The target is an RNA recognition motif (RRM) domain-containing protein from Trypanosoma, possibly just one domain of it, and the binder is a 121-residue nanobody.

Target sequence: MSNRVCIRCPNSVSDEQALLRICSSFGDITDFSLLNSTSGSTTECAFQVEYEEAEDAVAAAGNMNGMEFDGSHLRVFVMRTGK

Starting nanobody: QVQLVESGGGLVQPGGSLRLSCAASGIDISDAALGWYRQAPGKQRELVARSFIRRPPRYADSVKGRFTISRDNDKSTVYLQMNSLKPEDTAVYYCNILIVFRGSGSYIDSWGQGTQVTVSS

The two are predicted to dock like this:
Amino acid sequence: MSNRVCIRCPNSVSDEQALLRICSSFGDITDFSLLNSTSGSTTECAFQVEYEEAEDAVAAAGNMNGMEFDGSHLRVFVMRTGK
Amino acid sequence: QVQLVESGGGLVQPGGSLRLSCAASGIDISDAALGWYRQAPGKQRELVARSFIRRPPRYADSVKGRFTISRDNDKSTVYLQMNSLKPEDTAVYYCNILIVFRGSGSYIDSWGQGTQVTVSS
Repeated sequence: MSNRVCIRCPNSVSDEQALLRICSSFGDITDFSLLNSTSGSTTECAFQVEYEEAEDAVAAAGNMNGMEFDGSHLRVFVMRTGK
Repeated sequence: QVQLVESGGGLVQPGGSLRLSCAASGIDISDAALGWYRQAPGKQRELVARSFIRRPPRYADSVKGRFTISRDNDKSTVYLQMNSLKPEDTAVYYCNILIVFRGSGSYIDSWGQGTQVTVSS
């Protein structure tokens, strides 16, 4: 189980900083990687977020999965170790 | 829906102190992620300090040891104590309150209008 969370956005993300603020509400972030925020996808991560504590990653995924953000619904889950 | 009003900014000499306040009306901030951000002319808005419910606060490296974020939940107010101010701290300071409503998939992300801090000799 990794401390890293994948966020998939069906639509392009217009406000990356707002998404980072939402993620930050669950705990300290050690890495925030912008992978593909300008192209909508249900199969690729738009962002990856690493938390200092694995329990915060679990909380983020549990609360953000299905969340309405910027006119679409996010798919958020804890990533497998090593990727 | 949520109204945030910052105050406490102004003109101060290098080495001086200011205390910023951000009064939130219409919301209980007990479960909120709280933050102070700043934006200098021609620059992007940057995080200064963030308060968590169950974690120690996080500060930008440039302000560690000089600035302190705090909250008063009874008054729904967020503070930023700024000590040992430097000219590079000159910016408009914004408070941010973010609440994620567990189970519903919704959130509040509210900003104040900003308060000017100017540090000049």

Numbering runs sequentially along each chain, with no antibody scheme. The target's site combines a hydrophobic patch (I22, F26, M67, F69), an acidic stretch (D28, E53, E55, D56), and a helix presenting R21, S24 and S25. Initially the nanobody's CDR3 covers the patch and reaches R21, while CDR2 faces the acids. All structures and effects on binding here are computed, not measured. Each mutant is built on and compared with the baseline, the best design up to that point.

## Mutant 1: N96→D, D109→E

The predicted effect of N96→D and D109→E on binding is neutral, so the baseline stays. Binder N96 only grazes target R21; D96 forms a salt bridge with it, and E109 keeps the one D109 made. But the nanobody shifts, and its R55 loses the salt bridges to target E55 and D56, which may cancel the gain.

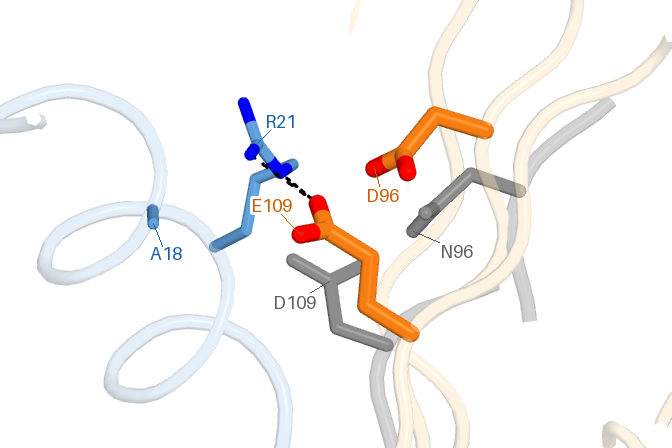
N96→D and D109→E near target A18 and R21, with old side chains gray, new ones orange and target residues blue. These views use one predicted model apiece and draw its polar contacts as dashes; a bond that most other predictions lack is treated as absent in the text.

## Mutant 2: A33→P, Y107→F

Following A33→P and Y107→F, the nanobody is expected to bind less tightly. In the baseline, its A33 rests on target S25 and its Y107 on target I22, M67 and F69. Proline constrains the backbone and phenylalanine lacks the hydroxyl, but the mutant has no reliable pose to show which matters.

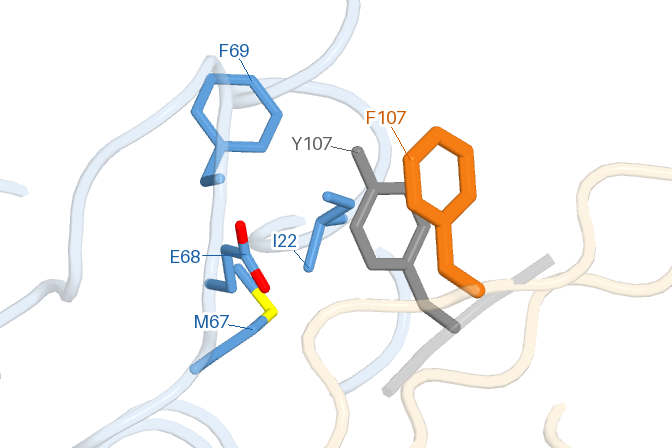
Y107→F beside target I22, M67, E68 and F69.

## Mutant 3: I53→T, V100→I

I53→T with V100→I gives what is probably a worse binder, by prediction. Binder I53 has no consistent target contact, while V100 sits against target F26 and M67. Isoleucine is a conservative replacement there, yet the mutant cannot be placed with confidence, and the contacts don't say why.

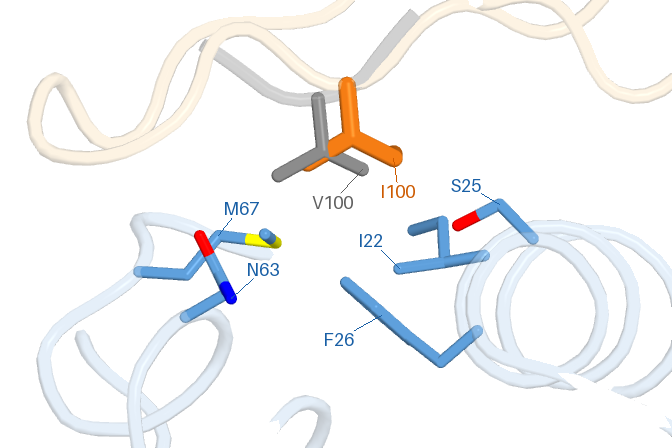
V100→I among target I22, S25, F26, N63 and M67.

## Mutant 4: R55→I, R102→Y, Y107→V

The computed effect of R55→I, R102→Y and Y107→V is negative. Binder R55 pairs with target E55 and D56, R102 touches target N63, and Y107 covers the hydrophobic patch. No dependable pose emerges; losing both a complementary charge and a large ring is a plausible cause.

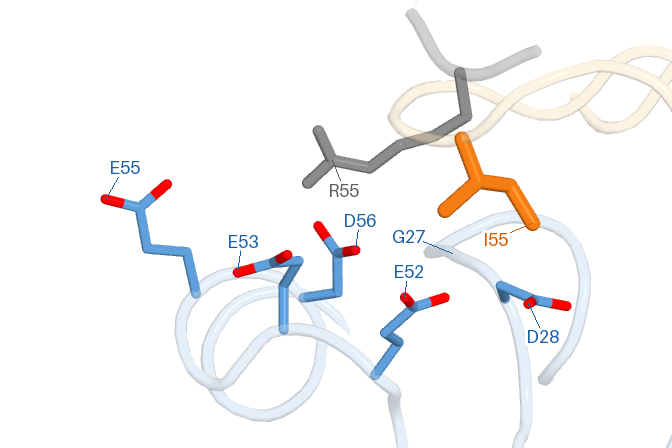
R55→I near target D28, E52, E53, E55 and D56.

## Mutant 5: F52→N, R58→A

With F52→N and R58→A, the nanobody is predicted to bind more tightly, and this becomes the baseline. Binder F52 lay across target S24, G27 and D28; the smaller N52 hydrogen-bonds to the S24 backbone and touches S25. A58 gives up the salt bridge to target D28, but binder R54 now packs against target F26 and hydrogen-bonds to its backbone. CDR2 may simply fit the helix end better, though neither mutation can be credited alone.

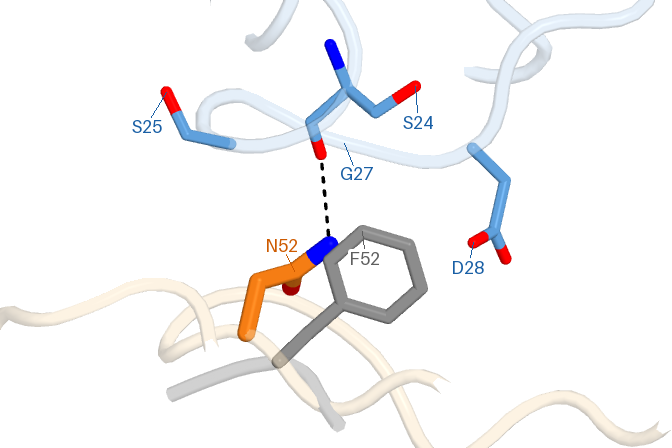
F52→N beside target S24, S25, G27 and D28.

## Mutant 6: N52→T, R55→V

N52→T plus R55→V makes a much worse binder in the modelling, with no trustworthy pose. Threonine may not reproduce the hydrogen bond from binder N52 to target S24, and valine cannot form the salt bridges R55 makes with target E55 and D56.

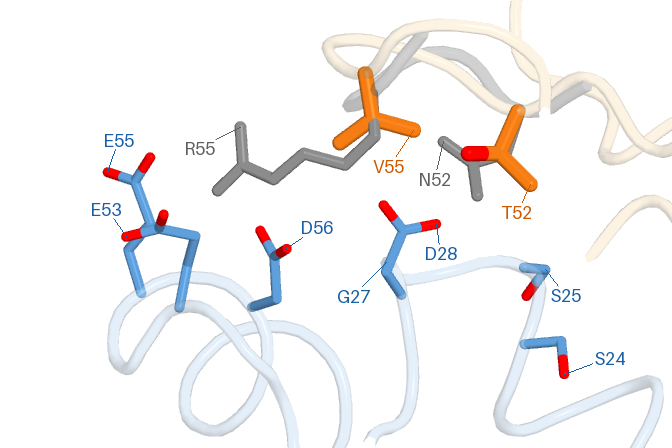
R55→V and N52→T laid onto the baseline pose, near target S24, S25, E55 and D56.

## Mutant 7: D31→N, N52→P

The predicted effect of D31→N and N52→P is strongly negative. Binder position 31 has no steady contact either way. P52 cannot donate the hydrogen bond to target S24 and lies against G27 instead. The pose moves, and binder R54 trades target F26 and D56 for a backbone hydrogen bond involving D28. Proline may be distorting CDR2.

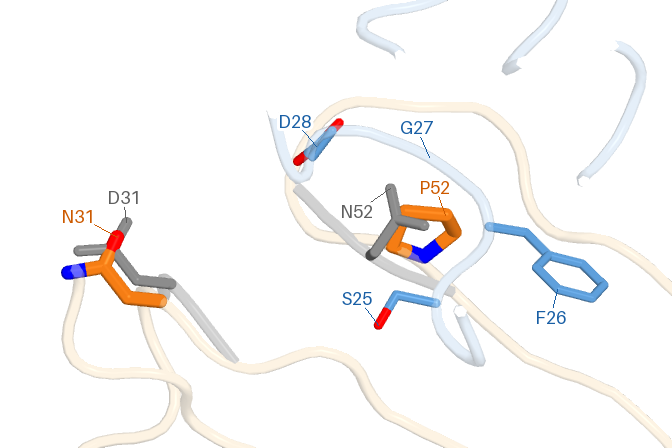
N52→P and D31→N, with the old binder laid onto the new pose, near target S25, F26, G27 and D28.

## Mutant 8: R50→M, R54→E

After R50→M and R54→E, binding is expected to be far weaker, and no convincing pose remains. In this baseline, binder R50 pairs with target D28 and R54 with target D56. Removing one positive charge and reversing the other likely leaves CDR2 poorly matched to the acids.

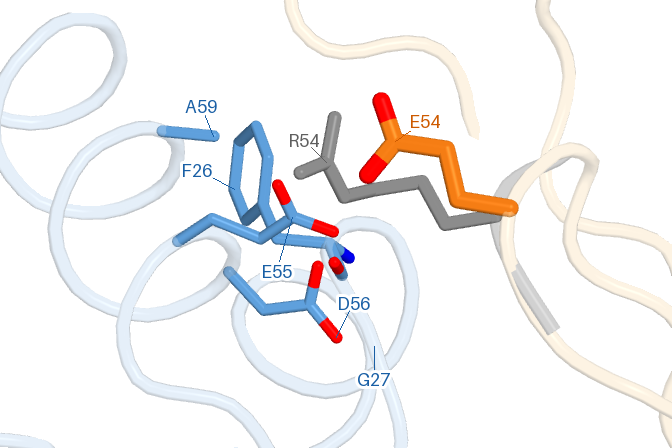
R54→E laid onto the baseline pose, near target F26, E55 and D56.

## Mutant 9: N52→L, V100→I

N52→L with V100→I yields a better predicted binder, and both are carried forward. L52 exchanges the hydrogen bond to target S24 for packing on S25 and G27. I100 keeps target F26 and M67, perhaps filling the patch more completely. Binder R54 loses target F26 and D56, so those contacts appear dispensable, and their loss alone is unlikely to explain mutant 7.

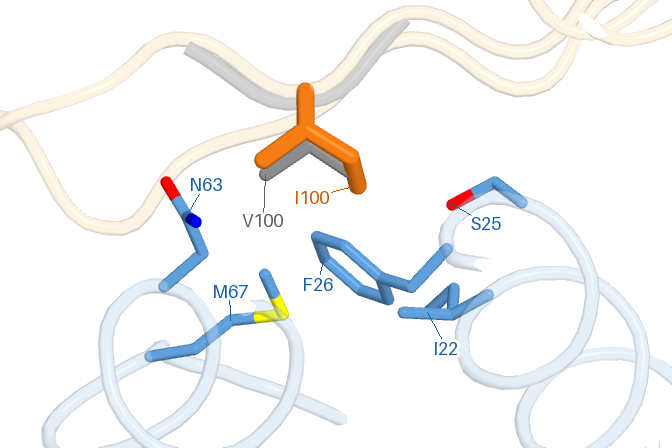
V100→I against target I22, S25, F26, N63 and M67.

## Mutant 10: I53→T, A58→K, F101→L

The computed effect of I53→T, A58→K and F101→L is positive, and all three join the baseline. Binder A58 scarcely reaches target D28, whereas K58 lies against it and forms a salt bridge. That is the most visible explanation, though not isolated, since positions 53 and 101 could act without touching the target. The baseline now holds both mutations that fared poorly in mutant 3, so context evidently matters.

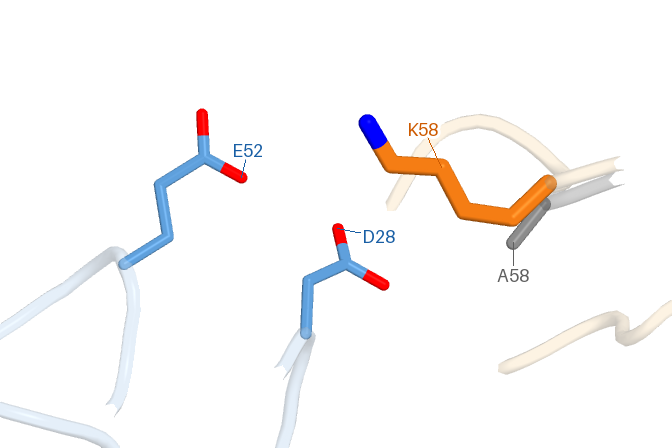
A58→K near target D28 and E52.

## Mutant 11: L52→F, L101→F

Following L52→F and L101→F, the nanobody is predicted to bind far less tightly, and its placement becomes uncertain. Binder L52 fits against target S25 and G27, while L101 has no steady contact. Both phenylalanines were present in the starting design, so if their bulk is the trouble, it depends on the surrounding residues.

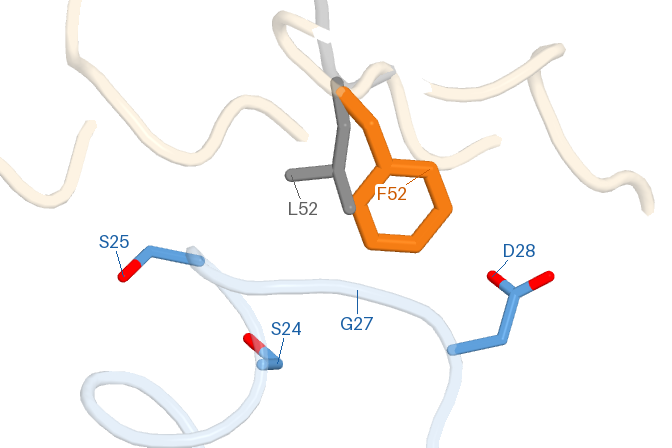
L52→F beside target S24, S25, G27 and D28.

## Mutant 12: R55→E, N96→Q

R55→E with N96→Q is computed to make a worse binder. The salt bridges from binder R55 to target E55 and D56 vanish, and the new glutamate lies close to target D28 and D56. Binder Q96 gains packing on target R21, apparently too little to offset the likely repulsion.

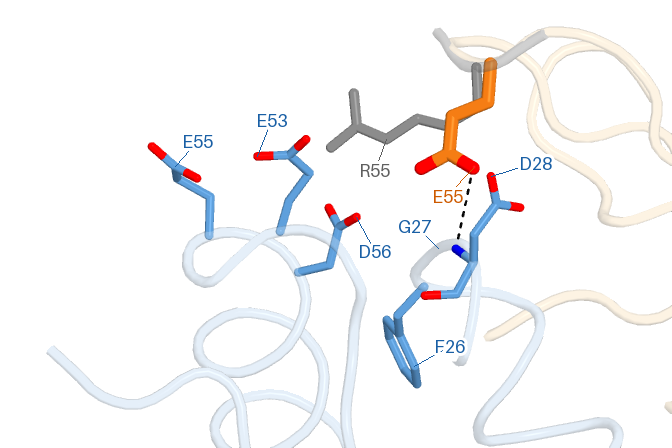
R55→E near target D28, E53, E55 and D56.

## Mutant 13: A33→Y, I100→M

The modelled effect of A33→Y and I100→M is sharply negative. Binder Y33 extends from target S25 onto R21 and S24, and binder N96 and R102 pick up contacts too. However, M100 retains only target F26, where I100 also touched N63 and M67. Flexible methionine may fill the patch poorly, or tyrosine may crowd the helix.

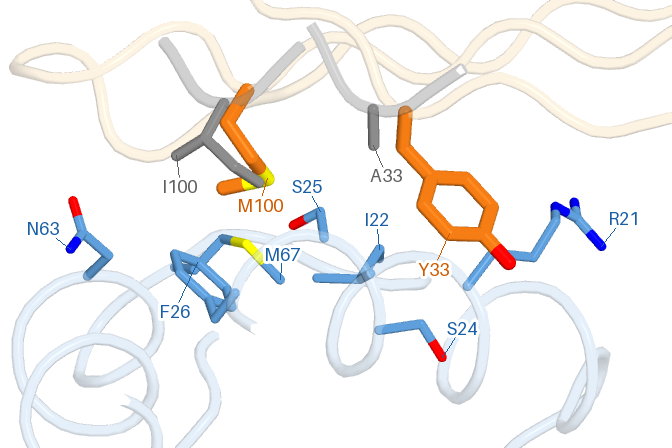
I100→M and A33→Y near target R21, S24, S25, F26, N63 and M67.

## Mutant 14: S106→N, Y107→D, D109→R

With S106→N, Y107→D and D109→R, expected binding is much weaker, and there is no credible pose. Binder S106 only brushes target M67, so the other mutations are likelier causes. In the baseline geometry, D107 would put a charge on the hydrophobic patch, and R109 would face target R21 in place of a salt bridge.

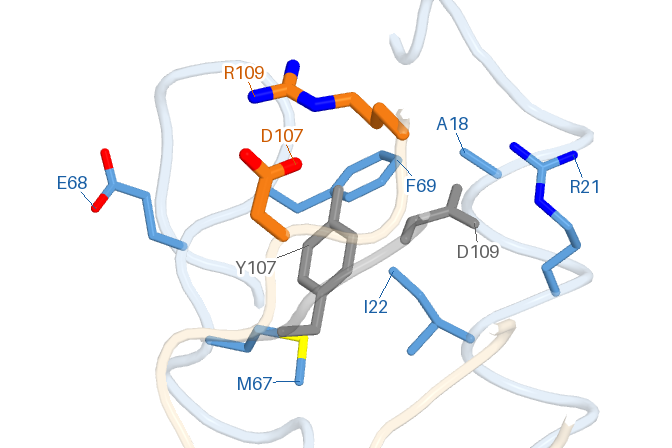
Y107→D and D109→R laid onto the baseline pose, near target R21, I22, M67 and F69.

## Mutant 15: R55→Y, Y107→I

R55→Y plus Y107→I is predicted to give a far worse binder, whose position is unresolved. Tyrosine has no charge to offer target E55 and D56. Isoleucine stays hydrophobic but may not span target I22, M67 and F69 as the ring does.

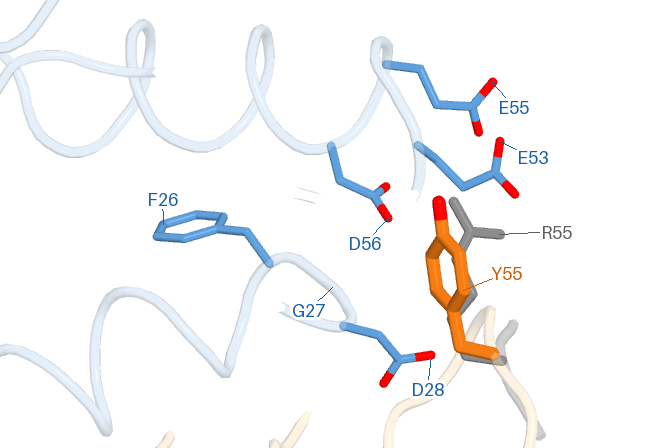
R55→Y laid onto the baseline pose, near target D28, E53, E55 and D56.

## Mutant 16: R55→Y, R102→S, D109→Y

The predicted effect of R55→Y, R102→S and D109→Y is heavily negative. Binder Y55 packs against target E55 and A59, and Y109 against target R21, both in place of salt bridges. S102 loses the hydrogen bond to target N63. The nanobody shifts, and its A33 and L52 leave target S25. Aromatic packing seems a poor substitute for these polar pairings.

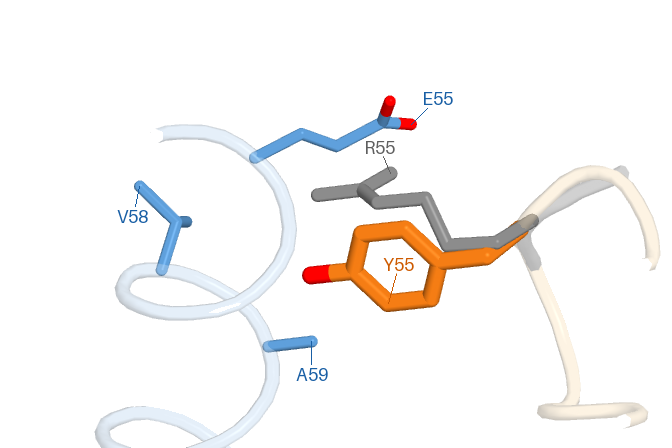
R55→Y, with the old binder laid onto the new pose, near target E55, V58 and A59.

## What this target wants

The best design is mutant 10, which differs from the start by F52→L, I53→T, R58→K, V100→I and F101→L. It is predicted to bind far better than the start, with moderate confidence in its interface.

Final nanobody: QVQLVESGGGLVQPGGSLRLSCAASGIDISDAALGWYRQAPGKQRELVARSLTRRPPKYADSVKGRFTISRDNDKSTVYLQMNSLKPEDTAVYYCNILIILRGSGSYIDSWGQGTQVTVSS

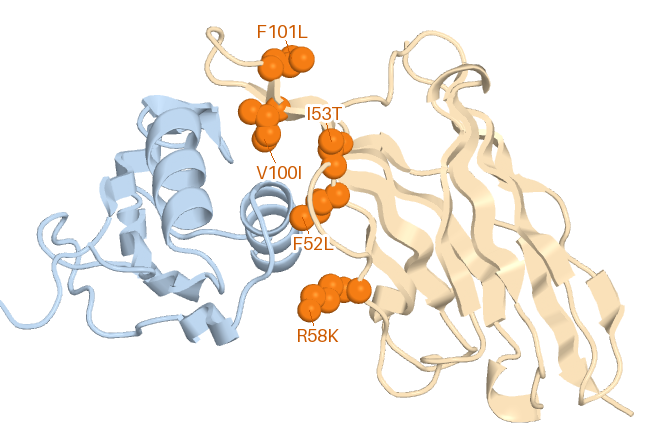
The final complex, target pale blue and binder pale orange, with side chains that differ from the start as orange spheres.

The predictions favor a hydrophobic CDR3 core with matched charges on either side. On the binder, L98, a branched I100 and an aromatic Y107 together cover target I22, F26, M67 and F69. Binder R102 hydrogen-bonds to target N63, and G105 pairs backbone to backbone with target E68. Target R21 suits an acid at binder position 109, with W111 packed alongside. The target's acids suit a basic CDR2, with binder R55 meeting E55 and D56 and binder K58 meeting D28. Against target S24, S25 and G27, the favored binder residues are R50, a small A33 and a medium-sized L52.

The predictions discourage acids in CDR2, a positive charge at 109, proline at 33 or 52, and any replacement tried for R55 or Y107. Because every mutant combines mutations, these preferences are inferences rather than isolated effects.